A binder for the bacterial small ribosomal subunit protein bS6 faced a problem of mixed chemistry. The site lay largely across a β-sheet, where aliphatic and aromatic side chains sat among acidic and basic ones. Covering such a surface means shielding its nonpolar parts from water without leaving its charges stranded.

The target sequence was: MRRYETIFIVRPNIAEDEIEAITGKATATIEGDGGIIFRINNWGLKKLAYLIKKESQGYYVYVDYAGVPASVAEIERIFRIDDRVLKYLTVKLSDSCDPEKVKEQLANAEPEAVPDDENIEDEESETANEE

The starting design, a 94-residue minibinder, was: QDEYEEYYKKYAGKYPEELYDKEYSRLSLEELKEKLGLSLYNIEQIKKELQINFINGGEPEIIFNYKNYEVRANIYFDEDDGLFSIVAYVRKLQ

Computed backbone of the complex, before any changes:
């Protein structure tokens, strides 16, 4: 199997359970073809560089997986016909993937307090260390 | 979708690997991580920035220095899969 990452962007007003349903269709396709899902990260709402289908924002979903080219073609077809999906991009990371080594690498790479989905209070001034 | 095809046509056959081979070493992201001693977090940030830039119609390249190296990370179209892939070009500064 090959290693892939897929990002897709969902309309900003879509409920979380609908986003999970869209994601679930993709992961079910991958797993149905014998693939393995390593990570699903909801990167959240972000401003778009330009309007896409009249939206100025989109909700970004990231999927890291092992799979086959046919699975990639099918999930992209699903995204292409779904009006809730603004855009998608798949990148191949390697032609060959050892799922056990990938899981080990991800487990050993404890996140260094990634700030983009934790401290979301959005207080621009750090009043705690105000002079 | 149409933006991906337009972007591909613009860059198809214009990726000068021969020039990079003479000045830069061509590495996968895994090879880059090993050679430069990058953390997985560093690699994840490189991938995230490249993919976000490209999906938004921006440049499929980021350029940065790390230790004594210049790194050029790129998204390119892999004709074998009909999909995009990531490659790094690295040269030692000095």
């Amino acid at each position: 199997m090959r290693r892939y990452e897929t990002i897709f962007i969902v309309r900003p007003n879509i409920a979380e359970d609908e986003i999970e349903a869209i994601t679930g269709k993709a992961t079910a396709t991958i797993e149905g073809d014998g693939g393995i899902i390593f990570r699903i990260n909801n990167w959240g709402l972000k401003k778009l560089a330009y309007l896409i289908k009249k939206e100025s924002q989109g909700y970004y979903v990231y999927v890291d997986y092992a799979g086959v080219p046919a699975s990639v073609a099918e999930i992209e077809r699903i995204f292409r016909i779904d009006d809730r999906v603004l855009k998608y991009l798949t990148v191949k990371l390697s032609d060959s993937c050892d799922p056990e080594k990938v899981k080990e690498q991800l487990a050993n790479a404890e996140p260094e307090a990634v700030p983009d989905d934790e401290n979301i209070e959005d207080e621009e001034s750090e009043t705690a260390n105000e002079e | 979708q149409d933006e991906y095809e337009e972007y591909y046509k613009k860059y198809a056959g214009k990726y000068p690997e021969e020039l990079y081979d003479k000045e830069y070493s061509r590495l996968s992201l895994e090879e880059l991580k090993e050679k430069l001693g990058l953390s997985l977090y560093n690699i994840e940030q490189i991938k995230k920035e490249l993919q976000i830039n490209f999906i938004n119609g921006g440049e499929p390249e980021i350029i940065f220095n790390y230790k004594n190296y210049e790194v050029r990370a790129n998204i390119y179209f892999d004709e074998d899969d009909g999909l995009f892939s990531i490659v790094a070009y690295v040269r030692k500064l000095q």

All structures and binding outcomes here were computed predictions, not measurements. Each mutant was made from the template, meaning the best design so far, and compared with it. Swaps always refer to binder residues.

The first mutant, D78Y, was predicted to reduce affinity. In the binder's third strand, D78 had formed a salt bridge with target K92, whereas the uncharged tyrosine found no lasting partner. The binder shifted, bringing its I46 and F64 against target I120, but these contacts apparently did not repay the loss of the charge pair. The starting design remained the template.

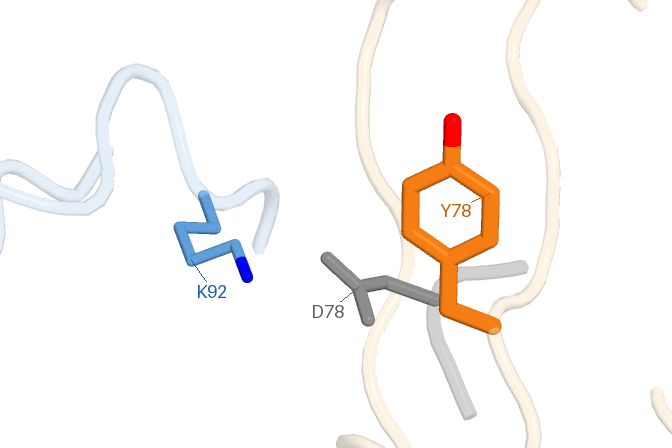
D78Y beside target K92, with the old side chain in gray, the new one in orange and the target residue in blue. Here and below, any dashes link polar atoms that lie close in one sampled model; some don't hold up in repeat predictions, and the text doesn't count them.

With K48F+F54V+I86L, the computed verdict was severe impairment. In the template, K48 and F54 of the third helix rested on target W43 and L89, respectively, while I86 of the fourth strand met target V91. The mutant could not be placed reliably on the target. Reshaping these side chains together may have spoiled the fit, but no single swap could be blamed.

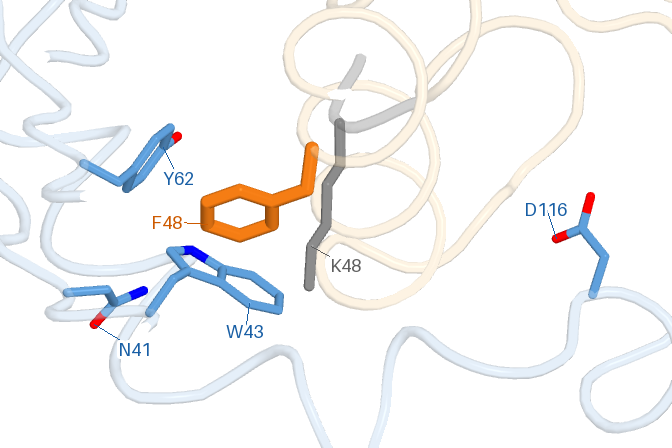
K48F with target N41, W43, Y62 and D116.

For I52V, binding was expected to hold. Both isoleucine and valine at this third-helix position lay against target W43, suggesting that a branched side chain one carbon smaller could still reach the indole ring. With nothing gained, the template kept I52.

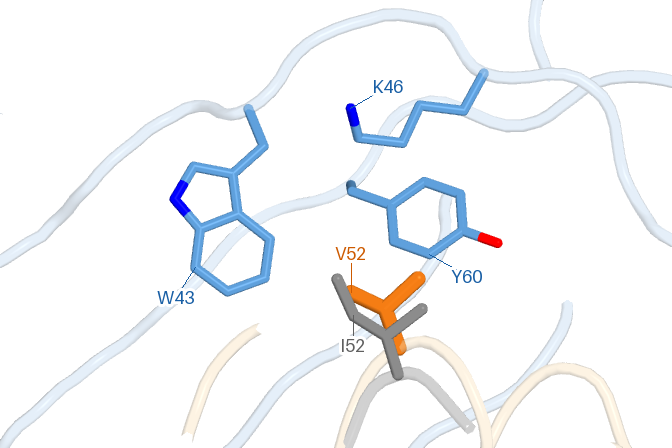
I52V with target W43, K46 and Y60.

Taken together, S39R+D78Y+I86T appeared strongly to disfavor binding in the model. Binder S39, in a loop, had no persistent contact to lose. The other swaps removed the acid paired with target K92 and put a polar hydroxyl where isoleucine had met target V91. No dependable bound arrangement emerged. D78Y had already been unfavorable alone, but what each of its companions added was unresolved.

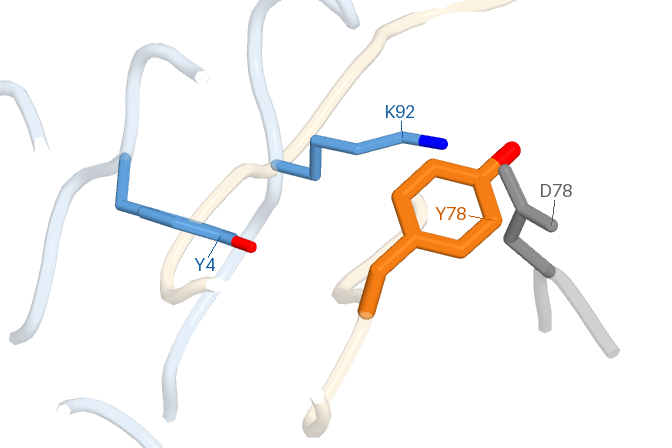
D78Y with target Y4 and K92, the mutant overlaid on the template's pose.

The Y4W+I55Y+F84L mutant was predicted to bind far less tightly than the template. Binder Y4, in the first helix, had leaned on target K87. I55, in the third helix, had nestled among target I7, I9, K87, Y88 and L89, and F84, in the fourth strand, had covered target L89 while hydrogen bonding backbone to backbone with target K92. Tyrosine may have been too bulky for the enclosed position 55, although the combined swaps and the mutant's uncertain placement left that a conjecture.

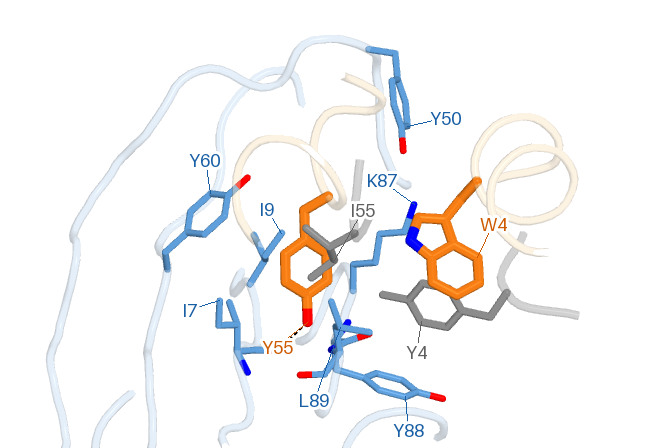
I55Y and Y4W with target I7, I9, Y50, Y60, K87, Y88 and L89.

Y4M was an affinity-neutral change in the modelled complex. Methionine only grazed target K87, where the tyrosine ring had made fuller contact. That first-helix contact therefore seemed to contribute little, and the swap was not kept.

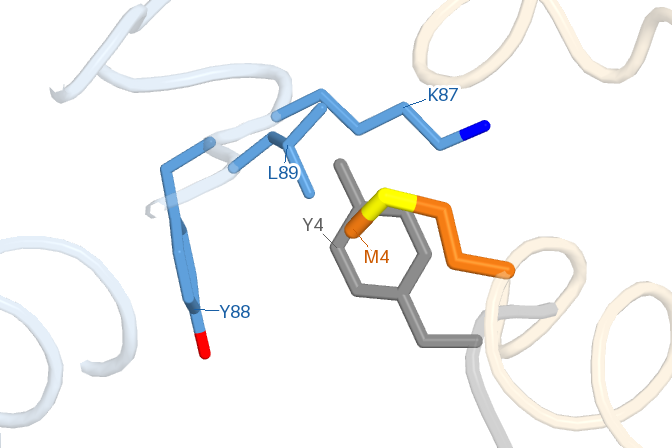
Y4M with target K87, Y88 and L89.

When S85R was introduced, the predicted verdict was improvement. In the fourth strand, serine had hydrogen bonded to the backbone of target K92. Arginine instead lay along K92 and formed a salt bridge with target D95. Its reach and its guanidinium group plausibly outweighed both the nearby positive charge of that lysine and the loss of a salt bridge between binder D81 and target R2. This mutant became the template.

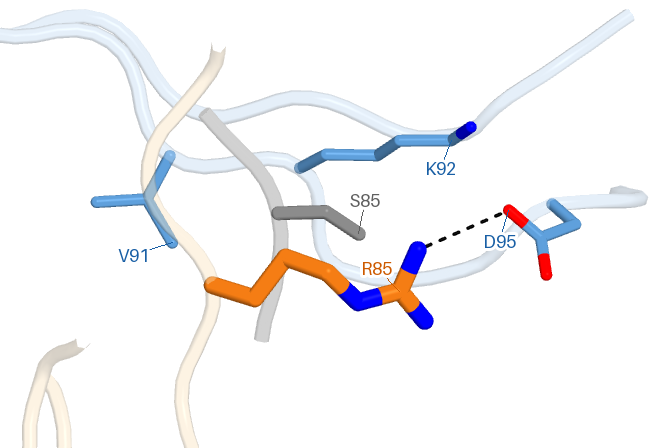
S85R with target V91, K92 and D95.

For L83T, the model expected binding to stay level. Leucine in the fourth strand had rested against target Y4 and V72, while the smaller threonine merely brushed these and target T90 and K92. Next door, binder F84 gained a backbone hydrogen bond with target T90 and contact with target V91. Closer strand pairing may thus have offset the poorer side-chain fit. L83 stayed.

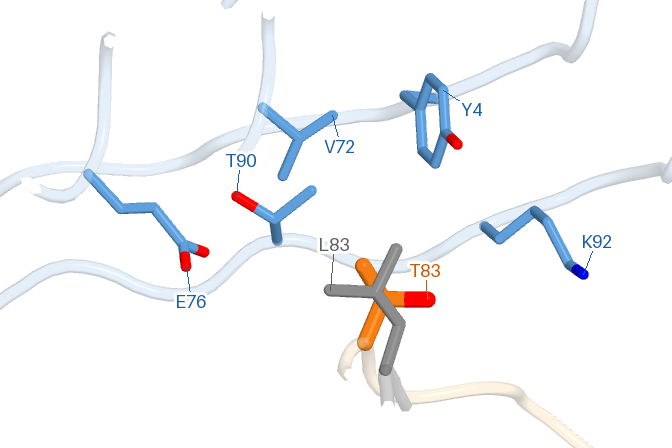
L83T with target Y4, V72, E76, T90 and K92.

As a set, Y4A+K47G+F54Y was computed to disfavor binding heavily. The swaps removed the ring beside target K87, deleted the third-helix lysine that paired with target E5, and added a hydroxyl to the ring on target L89. Glycine also tends to destabilize helices. Any of these could have mattered, and the prediction offered no trustworthy complex in which to tell them apart.

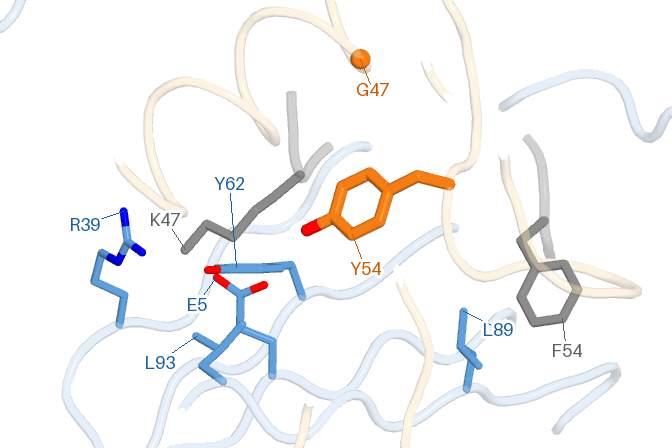
K47G and F54Y, superimposed on the template's pose, with target E5, R39, Y62, L89 and L93.

The F64Y mutant was predicted to bind about as tightly as the template. F64, in the second strand, had touched I120 in the target's acidic tail, and tyrosine made no stable contact. Binder L83 meanwhile picked up target T90. Either the tail contact was worth little or the small adjustment compensated, and the template was unchanged.

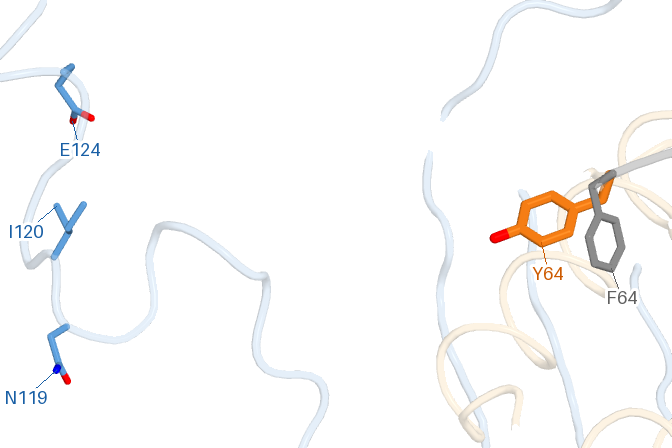
F64Y with target N119, I120 and E124.

Y66K came out as affinity-neutral in the calculation. This second-strand tyrosine had also lain against target I120, and lysine found no steady partner despite the acids in the tail. Together with the previous mutant, this suggested that neither aromatic contact with I120 was essential. The swap was set aside.

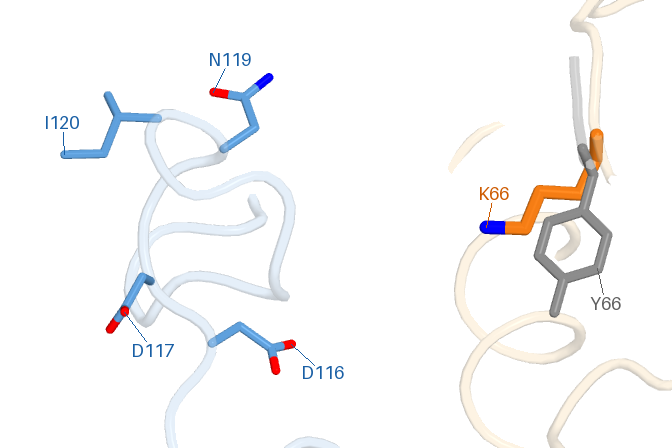
Y66K with target D116, D117, N119 and I120.

For I86V, the modelled verdict was impairment. Valine scarcely reached target V91, against which isoleucine had fitted. The binder also shifted, and its Q51 lost contact with target L89. The same trimming had been tolerated at position 52, so the value of a single carbon seemed to depend on the gap it had to span. The template kept I86.

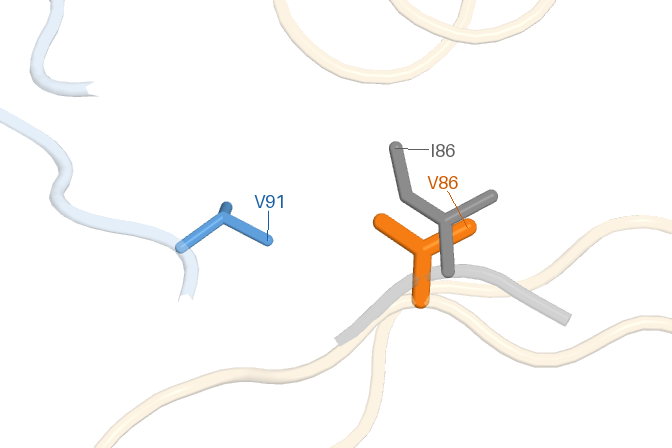
I86V beside target V91.

With K47A, binding was expected to fall sharply. Binder K47 had lain against target E5 and formed a salt bridge with it, despite the positive target residues R3 and R39 nearby. Alanine offered neither the charge nor the long hydrocarbon stem, and the model could not settle on a bound position. This lone swap marked the lysine as a likely anchor, whose loss could also have sufficed to undo the earlier mutant containing K47G.

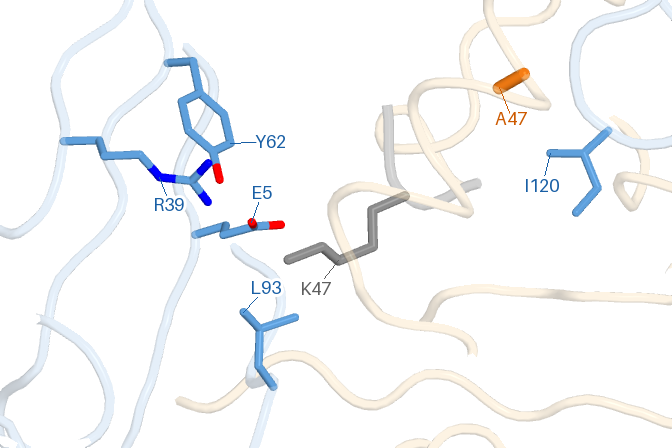
K47A, overlaid on the template's pose, with target E5, R39, Y62, L93 and I120.

In combination, N42L+I55V+R85K appeared to disfavor predicted binding. In the third helix, leucine at 42 only skimmed target I120, which asparagine had contacted, and valine at 55 lost target I7 while gaining target Y60. Lysine at 85 stayed against target K92 but no longer paired with target D95, so keeping the charge had not kept the salt bridge. The binder moved, and its N56 gained contact with target L48 and a backbone hydrogen bond with target A49. The cost could not be assigned to one swap, and none was retained.

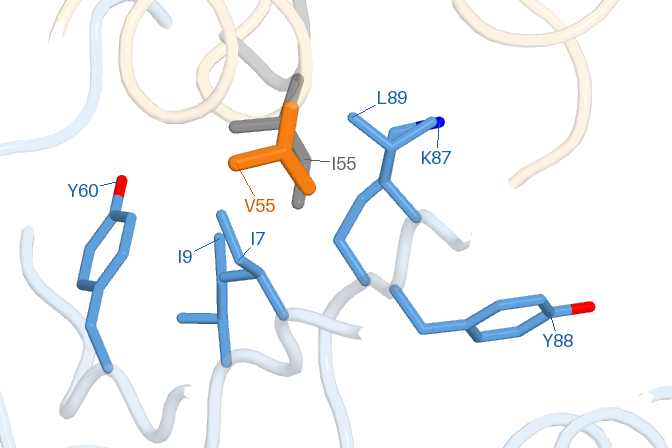
I55V with target I7, I9, Y60, K87, Y88 and L89.

The E44Y mutant was predicted to bind more tightly than the template. In the third helix, glutamate had paired with target R39 but also sat near the like charge of target E5. Tyrosine settled against target R39, W43, Y62 and P115 and hydrogen bonded to target N41 and W43. A neutral ring with a polar tip probably suited this mixed patch by covering more surface without the repulsion. As the pose adjusted, binder L40 reached target Q105 and binder N56 hydrogen bonded to the backbone of target A49, though binder K48 came near the positive target K46. E44Y joined S85R in the template.

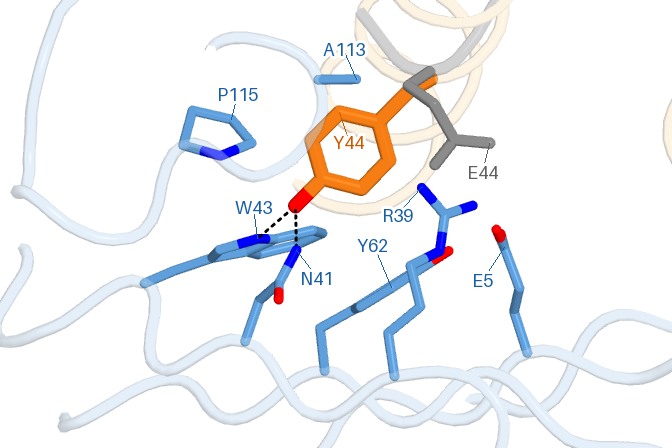
E44Y with target E5, R39, N41, W43, Y62 and P115.

R85D was a strongly affinity-reducing change in the computed complex. The short aspartate made only glancing contact with target V91 and K92, and the salt bridge to target D95 was gone. Binder D81 regained its pairing with target R2, evidently without making up the difference. An acid might have seemed a natural partner for target K92, but this position appeared to reward a long base able to reach the aspartate beyond it. R85 stayed.

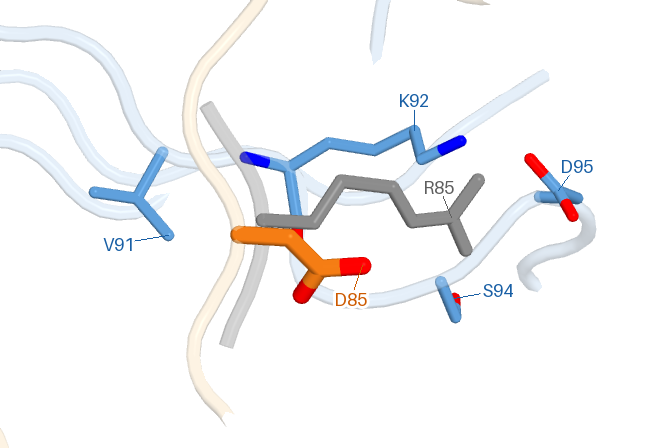
R85D with target V91, K92, S94 and D95.

With K9N+N42Q+G57S introduced, the predicted verdict was improvement. Positions 9, in the first helix, and 42, in the third, had no sustained target contact before or after. At position 57 of the third helix, a faint touch on target Y50 gave way to one on target A49. Binder K48 no longer sat near target K46, which may have eased repulsion, but the contacts did not clearly explain the gain. All three swaps entered the template, with no way to divide the credit.

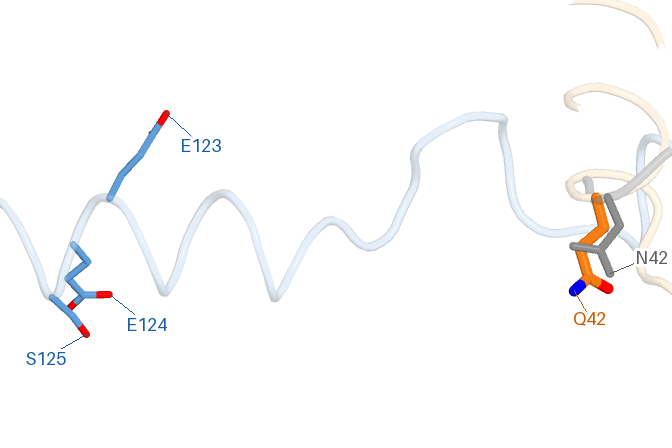
N42Q with target E123, E124 and S125.

For K48T+D81K+L83Y, the model expected binding to drop steeply. Threonine at 48 kept target W43 and added target Y62. Lysine at loop position 81 lost the aspartate's salt bridge to target K92, and tyrosine at 83 lay on that lysine instead of target Y4, V72 and T90. In the shifted pose, binder Q51 gained target I7, but binder R85 lost its hold on target K92 and D95. Disruption of this charged cluster was a plausible cause, though no swap was tested alone. The mutant was discarded.

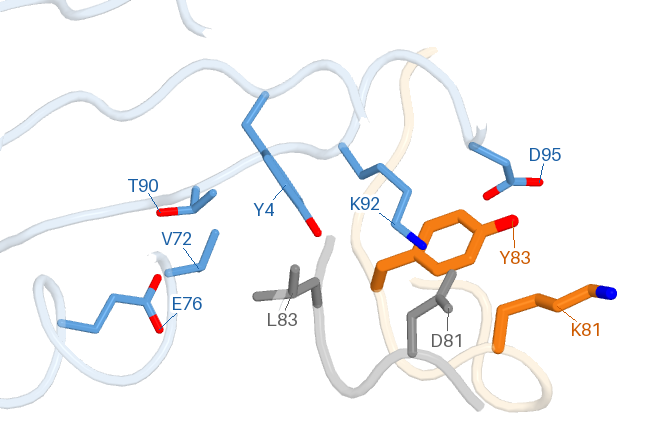
L83Y and D81K with target Y4, V72, E76, T90, K92 and D95.

The best design overall carried K9N+N42Q+E44Y+G57S+S85R. Its complex was modelled with confidence, and it was predicted to bind far better than the starting design.

Its sequence was: QDEYEEYYNKYAGKYPEELYDKEYSRLSLEELKEKLGLSLYQIYQIKKELQINFINSGEPEIIFNYKNYEVRANIYFDEDDGLFRIVAYVRKLQ

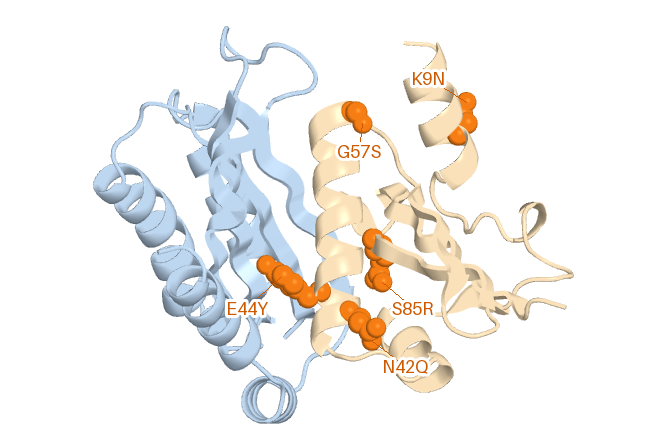
The whole final complex, with the target in pale blue, the binder in pale orange and the side chains that differ from the start as orange spheres.

The predictions favored an interface carried by the binder's third helix and fourth strand. On the helix, they preferred a hydrogen-bonding aromatic at 44 against target R39, N41, W43 and Y62, and a lysine at 47 paired with target E5. Binder Q51 also hydrogen bonded to that glutamate, though it was never varied. Position 52 accepted either isoleucine or valine beside target W43. Binder F54 and I55 covered the nonpolar patch around target I7, I9 and L89, but were changed only alongside other residues, so their individual requirements remained less certain.

Along the fourth strand and its adjoining loop, the favored arrangement had acids at 78 and 81, each of which paired with target K92 at some stage, backbone pairing through F84, an arginine at 85 reaching target D95, and a full-length isoleucine at 86 on target V91. Contacts from binder positions 4, 64 and 66 seemed individually dispensable, and 83 tolerated threonine. The predictions argued against truncating the lysine at 47, placing an acid at 85, shortening 86 or trading the acid at 78 for tyrosine, and they disfavored every mutant that replaced several established contact residues at once.